User: My target is a transcription factor, or possibly one domain of it, from an unclassified Cenarchaeum. Where does this 75-residue minibinder sit on it?

Target: MSITSRVTILLNLNEGVADMLYKSLGPDNVKIPSDMDIKMNVTNDVLCIMVSSSNNPSRVTHTVDEILSHAQMILDVTQT

Starting binder: PPIRFPDLGGDVERRPLADGRVLVILPIGRDGDRPLTHRQIVNVKDEPQTVRAVIELDPNDGDMKIVQDLEVTPN

Predicted complex (target, then binder):
């Protein structure tokens, strides 16, 4: 039995905010465990973030929570 | 109102049952101090199974959707 966990986050954001988050959360700017796979894209003002793992599937939700915490910090700073 | 991102708040769990099925538990957030979970029993003997939980935020501010998938494949 093999198991893969995948979480997909869809954020429909105001004009320009999705692109700003995409650039700020890029792979070089987010520190993630080596057993996680993160993919991001923006389409029609929707930021899509996908986090998955086969090697550590129980912990994918913690990586998601960390990414959302980083995104929250960016929004708090830029939308004051 | 300002955007507030949720916290899922736990591990994905799998618990084997005595009859060979598996109870899957997906964390989907909290209601106050109470953890919220999606729980589903799957039979993984012969074919792949997917357990899915979907979290949608308030439609008035409701531009966030979180889809949580657990794919279980037999050997």
């Amino acid at each position: 039995m093999s198991i893969t966990s995948r979480v997909t986050i869809l954020l429909n954001l105001n004009e320009g905010v999705a692109d700003m988050l995409y650039k700020s959360l890029g792979p070089d700017n987010v520190k993630i465990p080596s057993d996680m796979d993160i993919k991001m894209n923006v389409t029609n003002d929707v930021l899509c973030i996908m986090v998955s793992s086969s090697n550590n599937p129980s912990r994918v939700t913690h990586t998601v929570d960390e990414i959302l915490s980083h995104a929250q910090m960016i929004l708090d700073v830029t939308q004051t | 109102p300002p955007i507030r991102f949720p916290d899922l708040g736990g591990d994905v769990e799998r618990r084997p049952l005595a009859d060979g099925r598996v109870l899957v538990i997906l964390p989907i957030g909290r209601d106050g101090d109470r953890p919220l979970t999606h729980r589903q029993i799957v039979n993984v003997k012969d074919e792949p199974q997917t357990v899915r939980a979907v979290i949608e935020l308030d439609p008035n501010d409701g531009d966030m959707k979180i889809v949580q998938d657990l794919e279980v494949t037999p050997n």

Model: It covers an exposed strand and a neighboring helix. All structures and binding effects here are computer predictions, not measurements.

Binder strand 5 and the loop before it pair with the target's backbone from Ser2 to Asn12. The binder's opening loop follows the helix, inserting Phe5 among target Leu11, Leu68, Ala71, Gln72 and Leu75. This design is the current lead until a variant outranks it.

User: What happens on changing binder Pro74 to Val?

Model: The predicted effect is strongly negative. In the binder's tail, proline only grazes target Met1, and valine finds no lasting contact. The binder shifts and loses backbone pairing with target Leu10 and Asn12, so proline's rigidity may help position the adjoining strand.

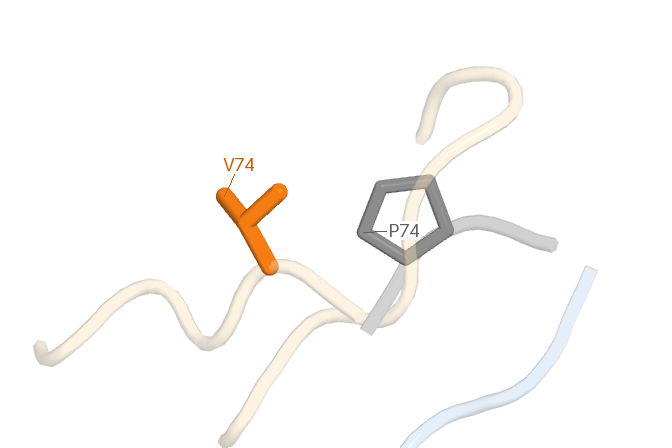
Pro74 to Val, with the old binder overlaid on the new pose, the old side chain gray and the new orange; target residues, blue in close-ups, are too distant to appear. Throughout, dashed lines are the polar contacts of just the one model drawn; the discussion ignores those that don't recur across predictions.

User: And Pro27 to Asn, in binder strand 2?

Model: This is predicted to be very harmful. Proline rests against target Thr61, whereas the asparagine variant cannot be placed reliably on the target. A polar amide may suit this spot less than a compact ring, but there are no dependable new contacts to inspect.

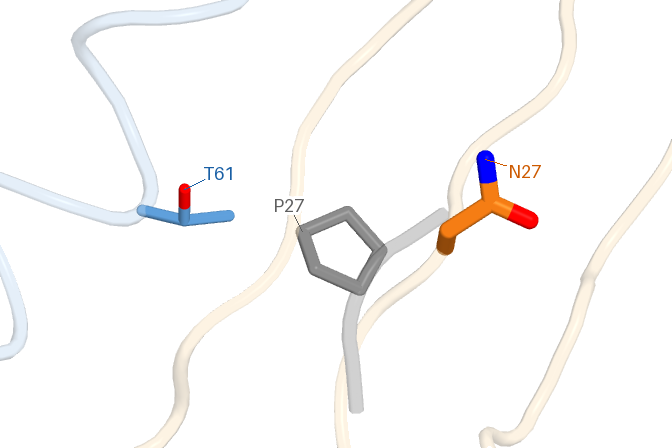
Pro27 to Asn, shown with target Thr61.

User: How does Phe5 to Met fare in the opening loop?

Model: It is expected to reduce affinity sharply. Methionine touches the same target residues as the aromatic ring, yet the binder moves and loses hydrogen bonds to target His62 and Asn12. The local contacts do not explain the drop.

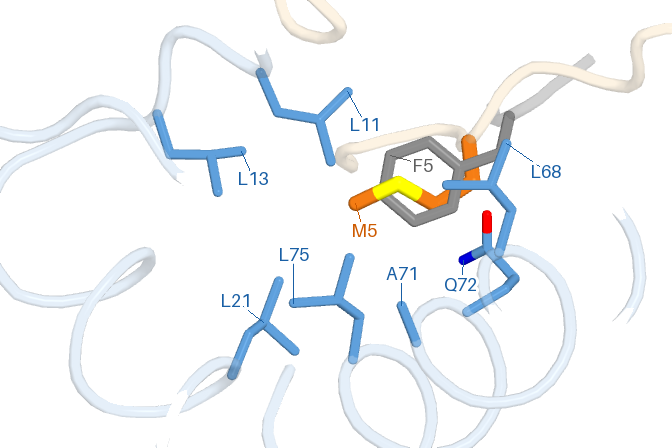
Phe5 to Met, among target Leu11, Leu68, Ala71, Gln72 and Leu75.

User: Further along that loop, what about Val12 to Ala?

Model: Binding is predicted to weaken greatly. Alanine keeps valine's contacts with target Ser58 and adds a backbone hydrogen bond to Thr61, but the pose changes, giving up contacts with target Leu11 and Asn12. Valine's branched bulk may help seat the loop.

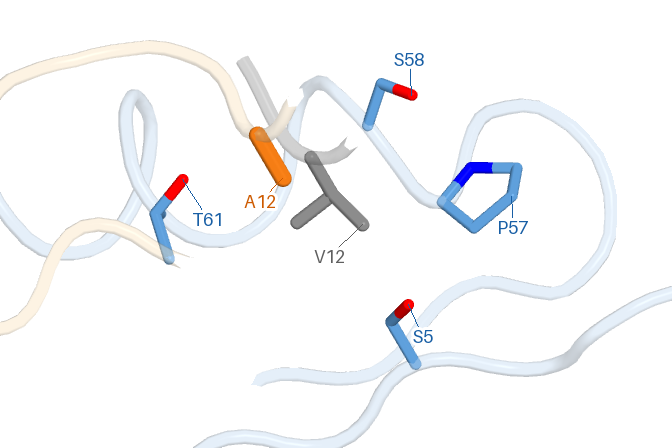
Val12 to Ala, with target Ser5, Pro57, Ser58 and Thr61.

User: What does Lys65 to Pro do in strand 5?

Model: It is predicted to be harmful. Lysine lies against target Leu10 and pairs with its backbone, and both contacts vanish as the binder shifts. Proline lacks an amide hydrogen and restricts backbone shape, which probably disrupts the pairing.

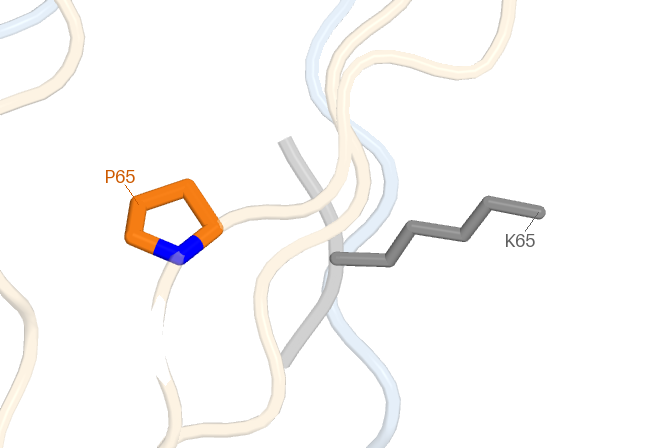
Lys65 to Pro, with the old binder overlaid on the new pose.

User: In the same strand, how about Glu71 to Thr?

Model: The predicted effect is positive, and this variant becomes the current lead. Both residues pair with the backbone of target Thr4, but threonine's branched side chain favors strand geometry and may steady it. Elsewhere, binder Val12 gains contact with target Pro57, while binder Asp11 loses its salt bridge to target Arg59.

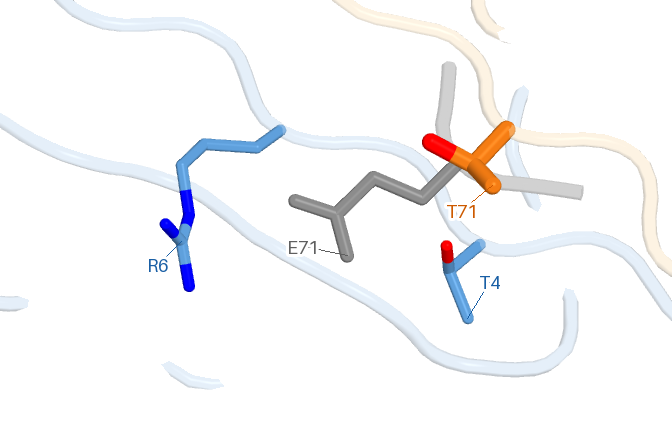
Glu71 to Thr, beside target Thr4 and Arg6.

User: With Thr71 in place, what follows from Asp63 to His?

Model: The change is expected to reduce affinity substantially. Aspartate, just before strand 5, pairs with the backbone of target Asn12; histidine holds no stable contact. The binder repositions and its Met64 leaves target Leu11, suggesting that the bulkier ring disturbs the entry into the strand.

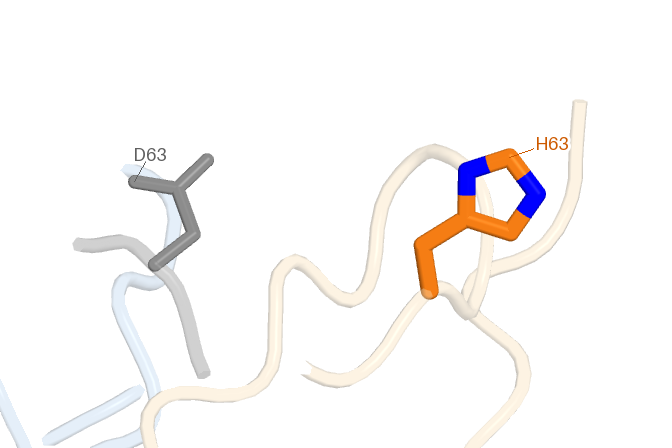
Asp63 to His, with the old binder superimposed on the new pose.

User: What about Arg14 to Val, in strand 1?

Model: This is predicted to strengthen binding, so Val14 joins Thr71 in the current lead. Arginine touches target Ile3, while valine touches both Ile3 and Met1. A nonpolar side chain plausibly suits these greasy neighbors better than a charged one.

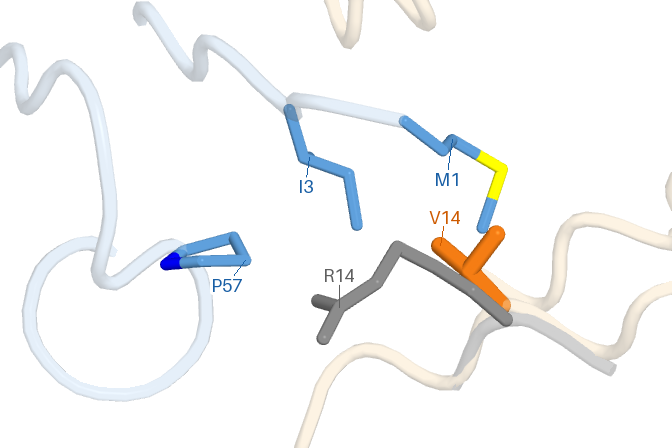
Arg14 to Val, near target Met1, Ile3 and Pro57.

User: And Thr73 to Lys, at the end of strand 5?

Model: It is predicted to be harmless, without earning a place in the current lead. Either residue pairs with target Ser2 through the backbone, which may be why the side chain matters little.

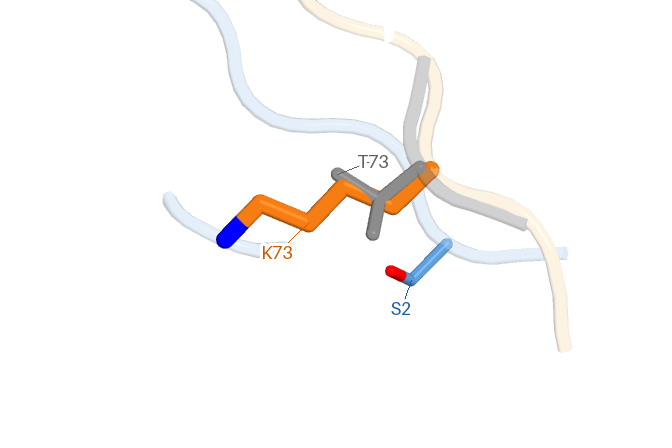
Thr73 to Lys, beside target Ser2.

User: How does binder Val14 to Phe compare?

Model: The predicted effect is neutral, and valine stays. The ring keeps target Ile3 and trades Met1 for Pro57, so extra bulk seems merely to redistribute the packing. Added contacts elsewhere, with target Asn12 and Val46, bring no evident benefit.

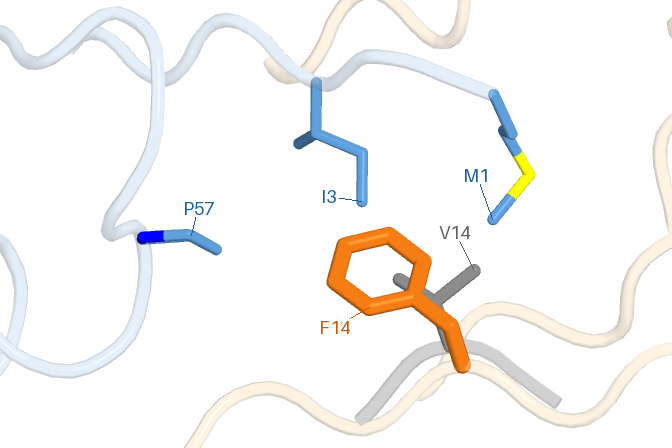
Val14 to Phe, near target Met1, Ile3 and Pro57.

User: Back in the opening loop, what does Asp7 to Lys do?

Model: Expected affinity hardly moves, so Asp7 remains. Aspartate sits against the similarly charged target Asp65. Lysine keeps that contact, removes the charge conflict and hydrogen-bonds to target Ser69. This looks favorable, and the contacts leave the lack of gain unexplained.

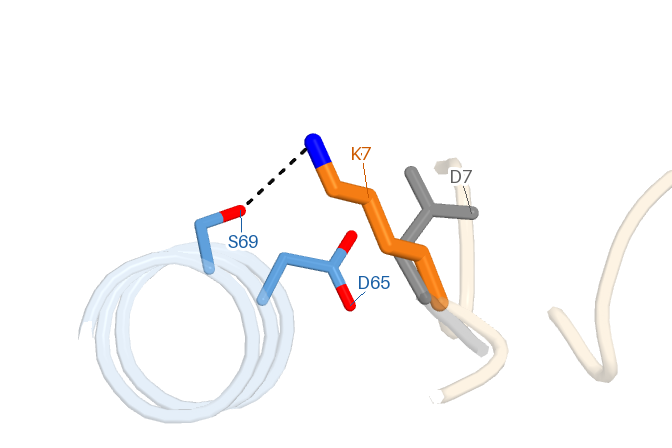
Asp7 to Lys, with target Asp65 and Ser69.

User: What is the result of binder Pro27 to Val?

Model: Valine is predicted to weaken binding. It fails to maintain proline's contact with target Thr61, and binder Asp11 loses its hold on target Ser58 and His62. Being small and nonpolar is apparently insufficient here.

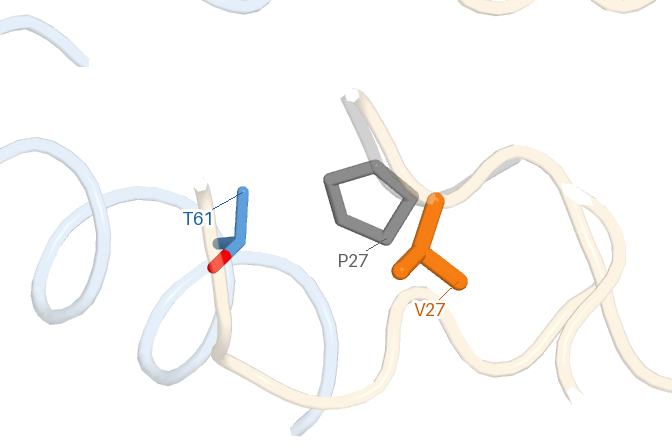
Pro27 to Val, shown with target Thr61.

User: And Pro27 to His?

Model: Its predicted effect is negative too. The contact with target Thr61 again disappears, as does the hydrogen bond from binder Asp11 to target His62. Since asparagine, valine and histidine all fall short, proline's particular shape or backbone constraint probably matters.

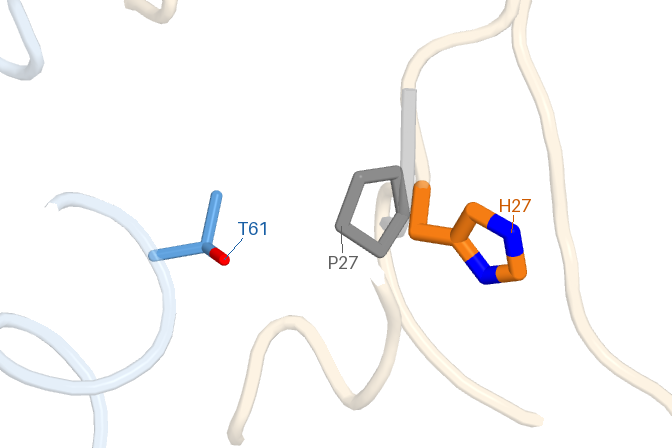
Pro27 to His, shown with target Thr61.

User: Midway along strand 5, how does Val67 to Thr fare?

Model: This change is predicted to be harmless, though it is not carried forward. Backbone pairing with target Thr8 persists, while binder Lys65 stops resting against target Leu10. Threonine is more polar than valine but similarly branched, which likely preserves the strand.

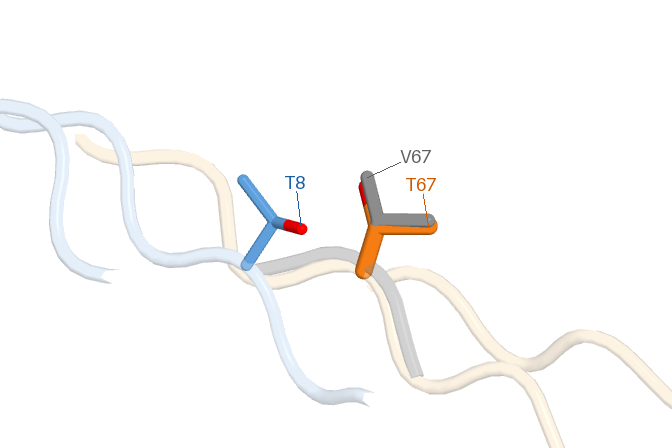
Val67 to Thr, beside target Thr8.

User: What does Phe5 to Met do in the current lead?

Model: Here the predicted effect is neutral, and Phe5 stays. Methionine retains target Leu11, Leu68 and Gln72 but loses Ala71 and Leu75. The same change is predicted to be very harmful in the starting design, so Thr71 and Val14 together may make the interface more tolerant.

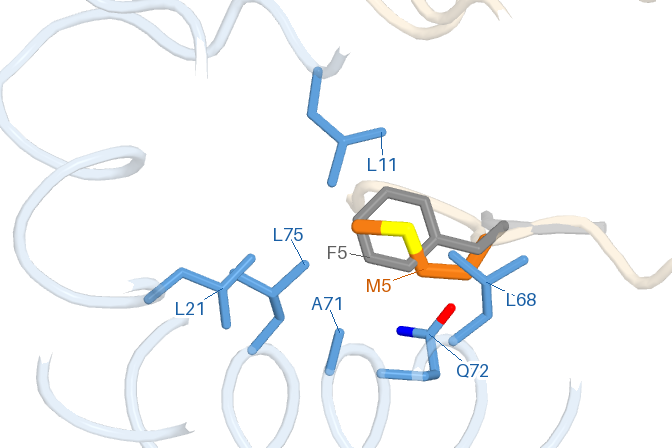
Phe5 to Met, among target Leu11, Leu21, Leu68, Ala71, Gln72 and Leu75.

User: How about binder Asp7 to Pro?

Model: Predicted binding is about the same, leaving the current lead unchanged. Proline still touches target Asp65, without the like charge, and binder Arg4 gains a backbone hydrogen bond to target Gln72. As with lysine, relieving the repulsion seems to count for little.

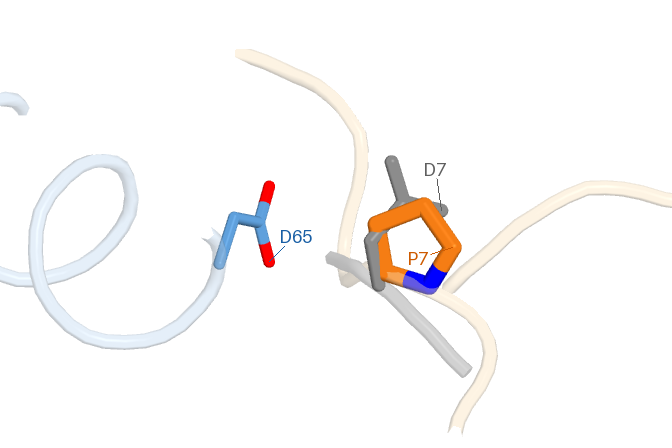
Asp7 to Pro, beside target Asp65.

User: What about the binder's own Ile3 to Val?

Model: It is expected to leave affinity much as it is, and isoleucine is retained. The shorter loop residue loses contact with target Leu75 but keeps the backbone hydrogen bond to Gln72, suggesting that the extra reach is dispensable.

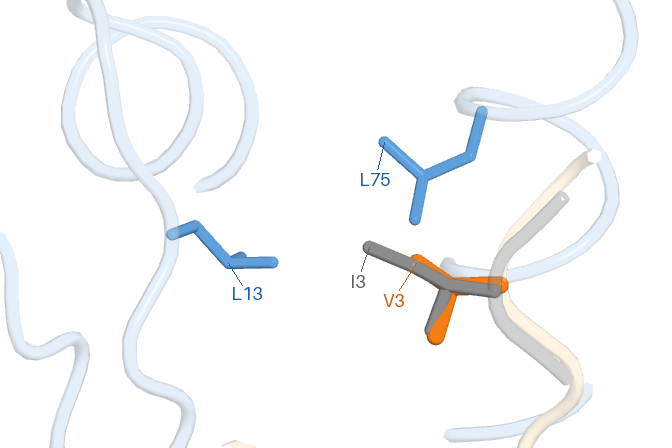
Binder Ile3 to Val, with target Leu13 and Leu75.

User: And binder Phe5 to Leu?

Model: Leucine is expected to enhance affinity and enters the current lead. It keeps target Ala71, Leu75 and the backbone hydrogen bond to Gln72, while giving up the ring's packing against Leu11, Leu68 and Gln72. Elsewhere, binder Asp61 and Met64 gain contacts with target Asn12, and binder Asp63 with target Val46.

The smaller hydrophobic side chain may let the binder settle better. However, Val14 to Phe adds those same contacts without a predicted gain, so they cannot be the whole explanation.

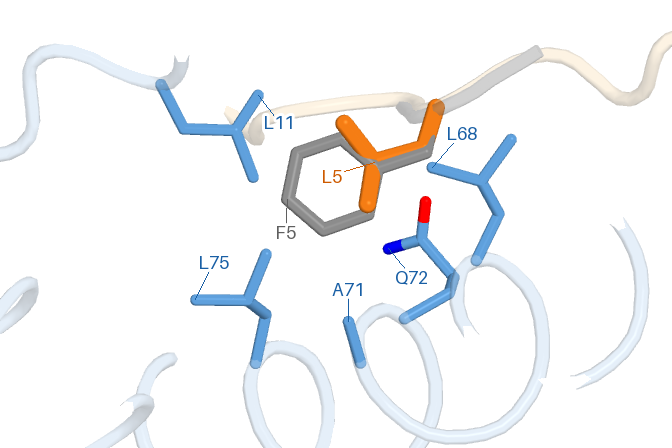
Phe5 to Leu, among target Leu11, Leu68, Ala71, Gln72 and Leu75.

User: Which variant ranks highest overall?

Model: The one combining Glu71 to Thr, Arg14 to Val and Phe5 to Leu. It is predicted to bind far better than the starting design, with a confidently modelled interface.

Its sequence: PPIRLPDLGGDVEVRPLADGRVLVILPIGRDGDRPLTHRQIVNVKDEPQTVRAVIELDPNDGDMKIVQDLTVTPN

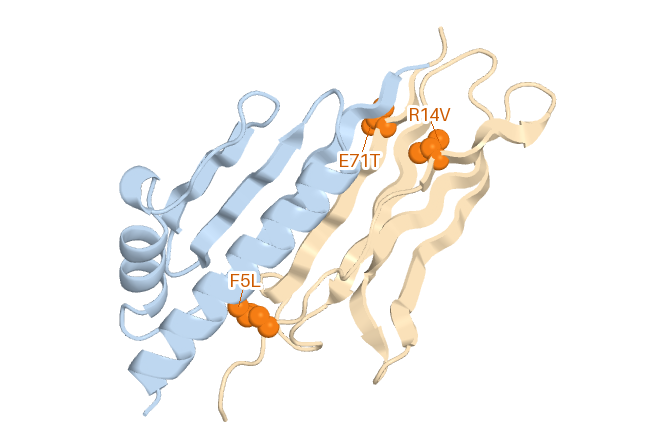
The whole final complex, with the target pale blue, the binder pale orange and side chains that differ from the start as orange spheres.

User: So what does this target want from a binder?

Model: The predictions favor continuous backbone pairing from target Ser2 to Asn12, supplied by alternating binder residues from 63 to 73. Strand-friendly threonine is preferred over glutamate at 71, while position 67 tolerates threonine and 73 tolerates lysine. Between them, binder Met64, Ile66, Gln68, Leu70 and Val72 provide mostly nonpolar packing, though no variant tests them.

They also favor a loop that hydrogen-bonds along the target helix, with leucine at binder position 5 against target Ala71 and Leu75. Binder position 14 does best with a nonpolar side chain, valine or phenylalanine, against target Ile3, and position 27 with proline against target Thr61.

The changes they disfavor are proline at binder position 65, alanine at 12, histidine at 63, valine at 74 and every tested replacement of Pro27. Methionine at 5 is risky, since its effect depends on the rest of the binder, and removing the negative charge at 7 offers no predicted advantage.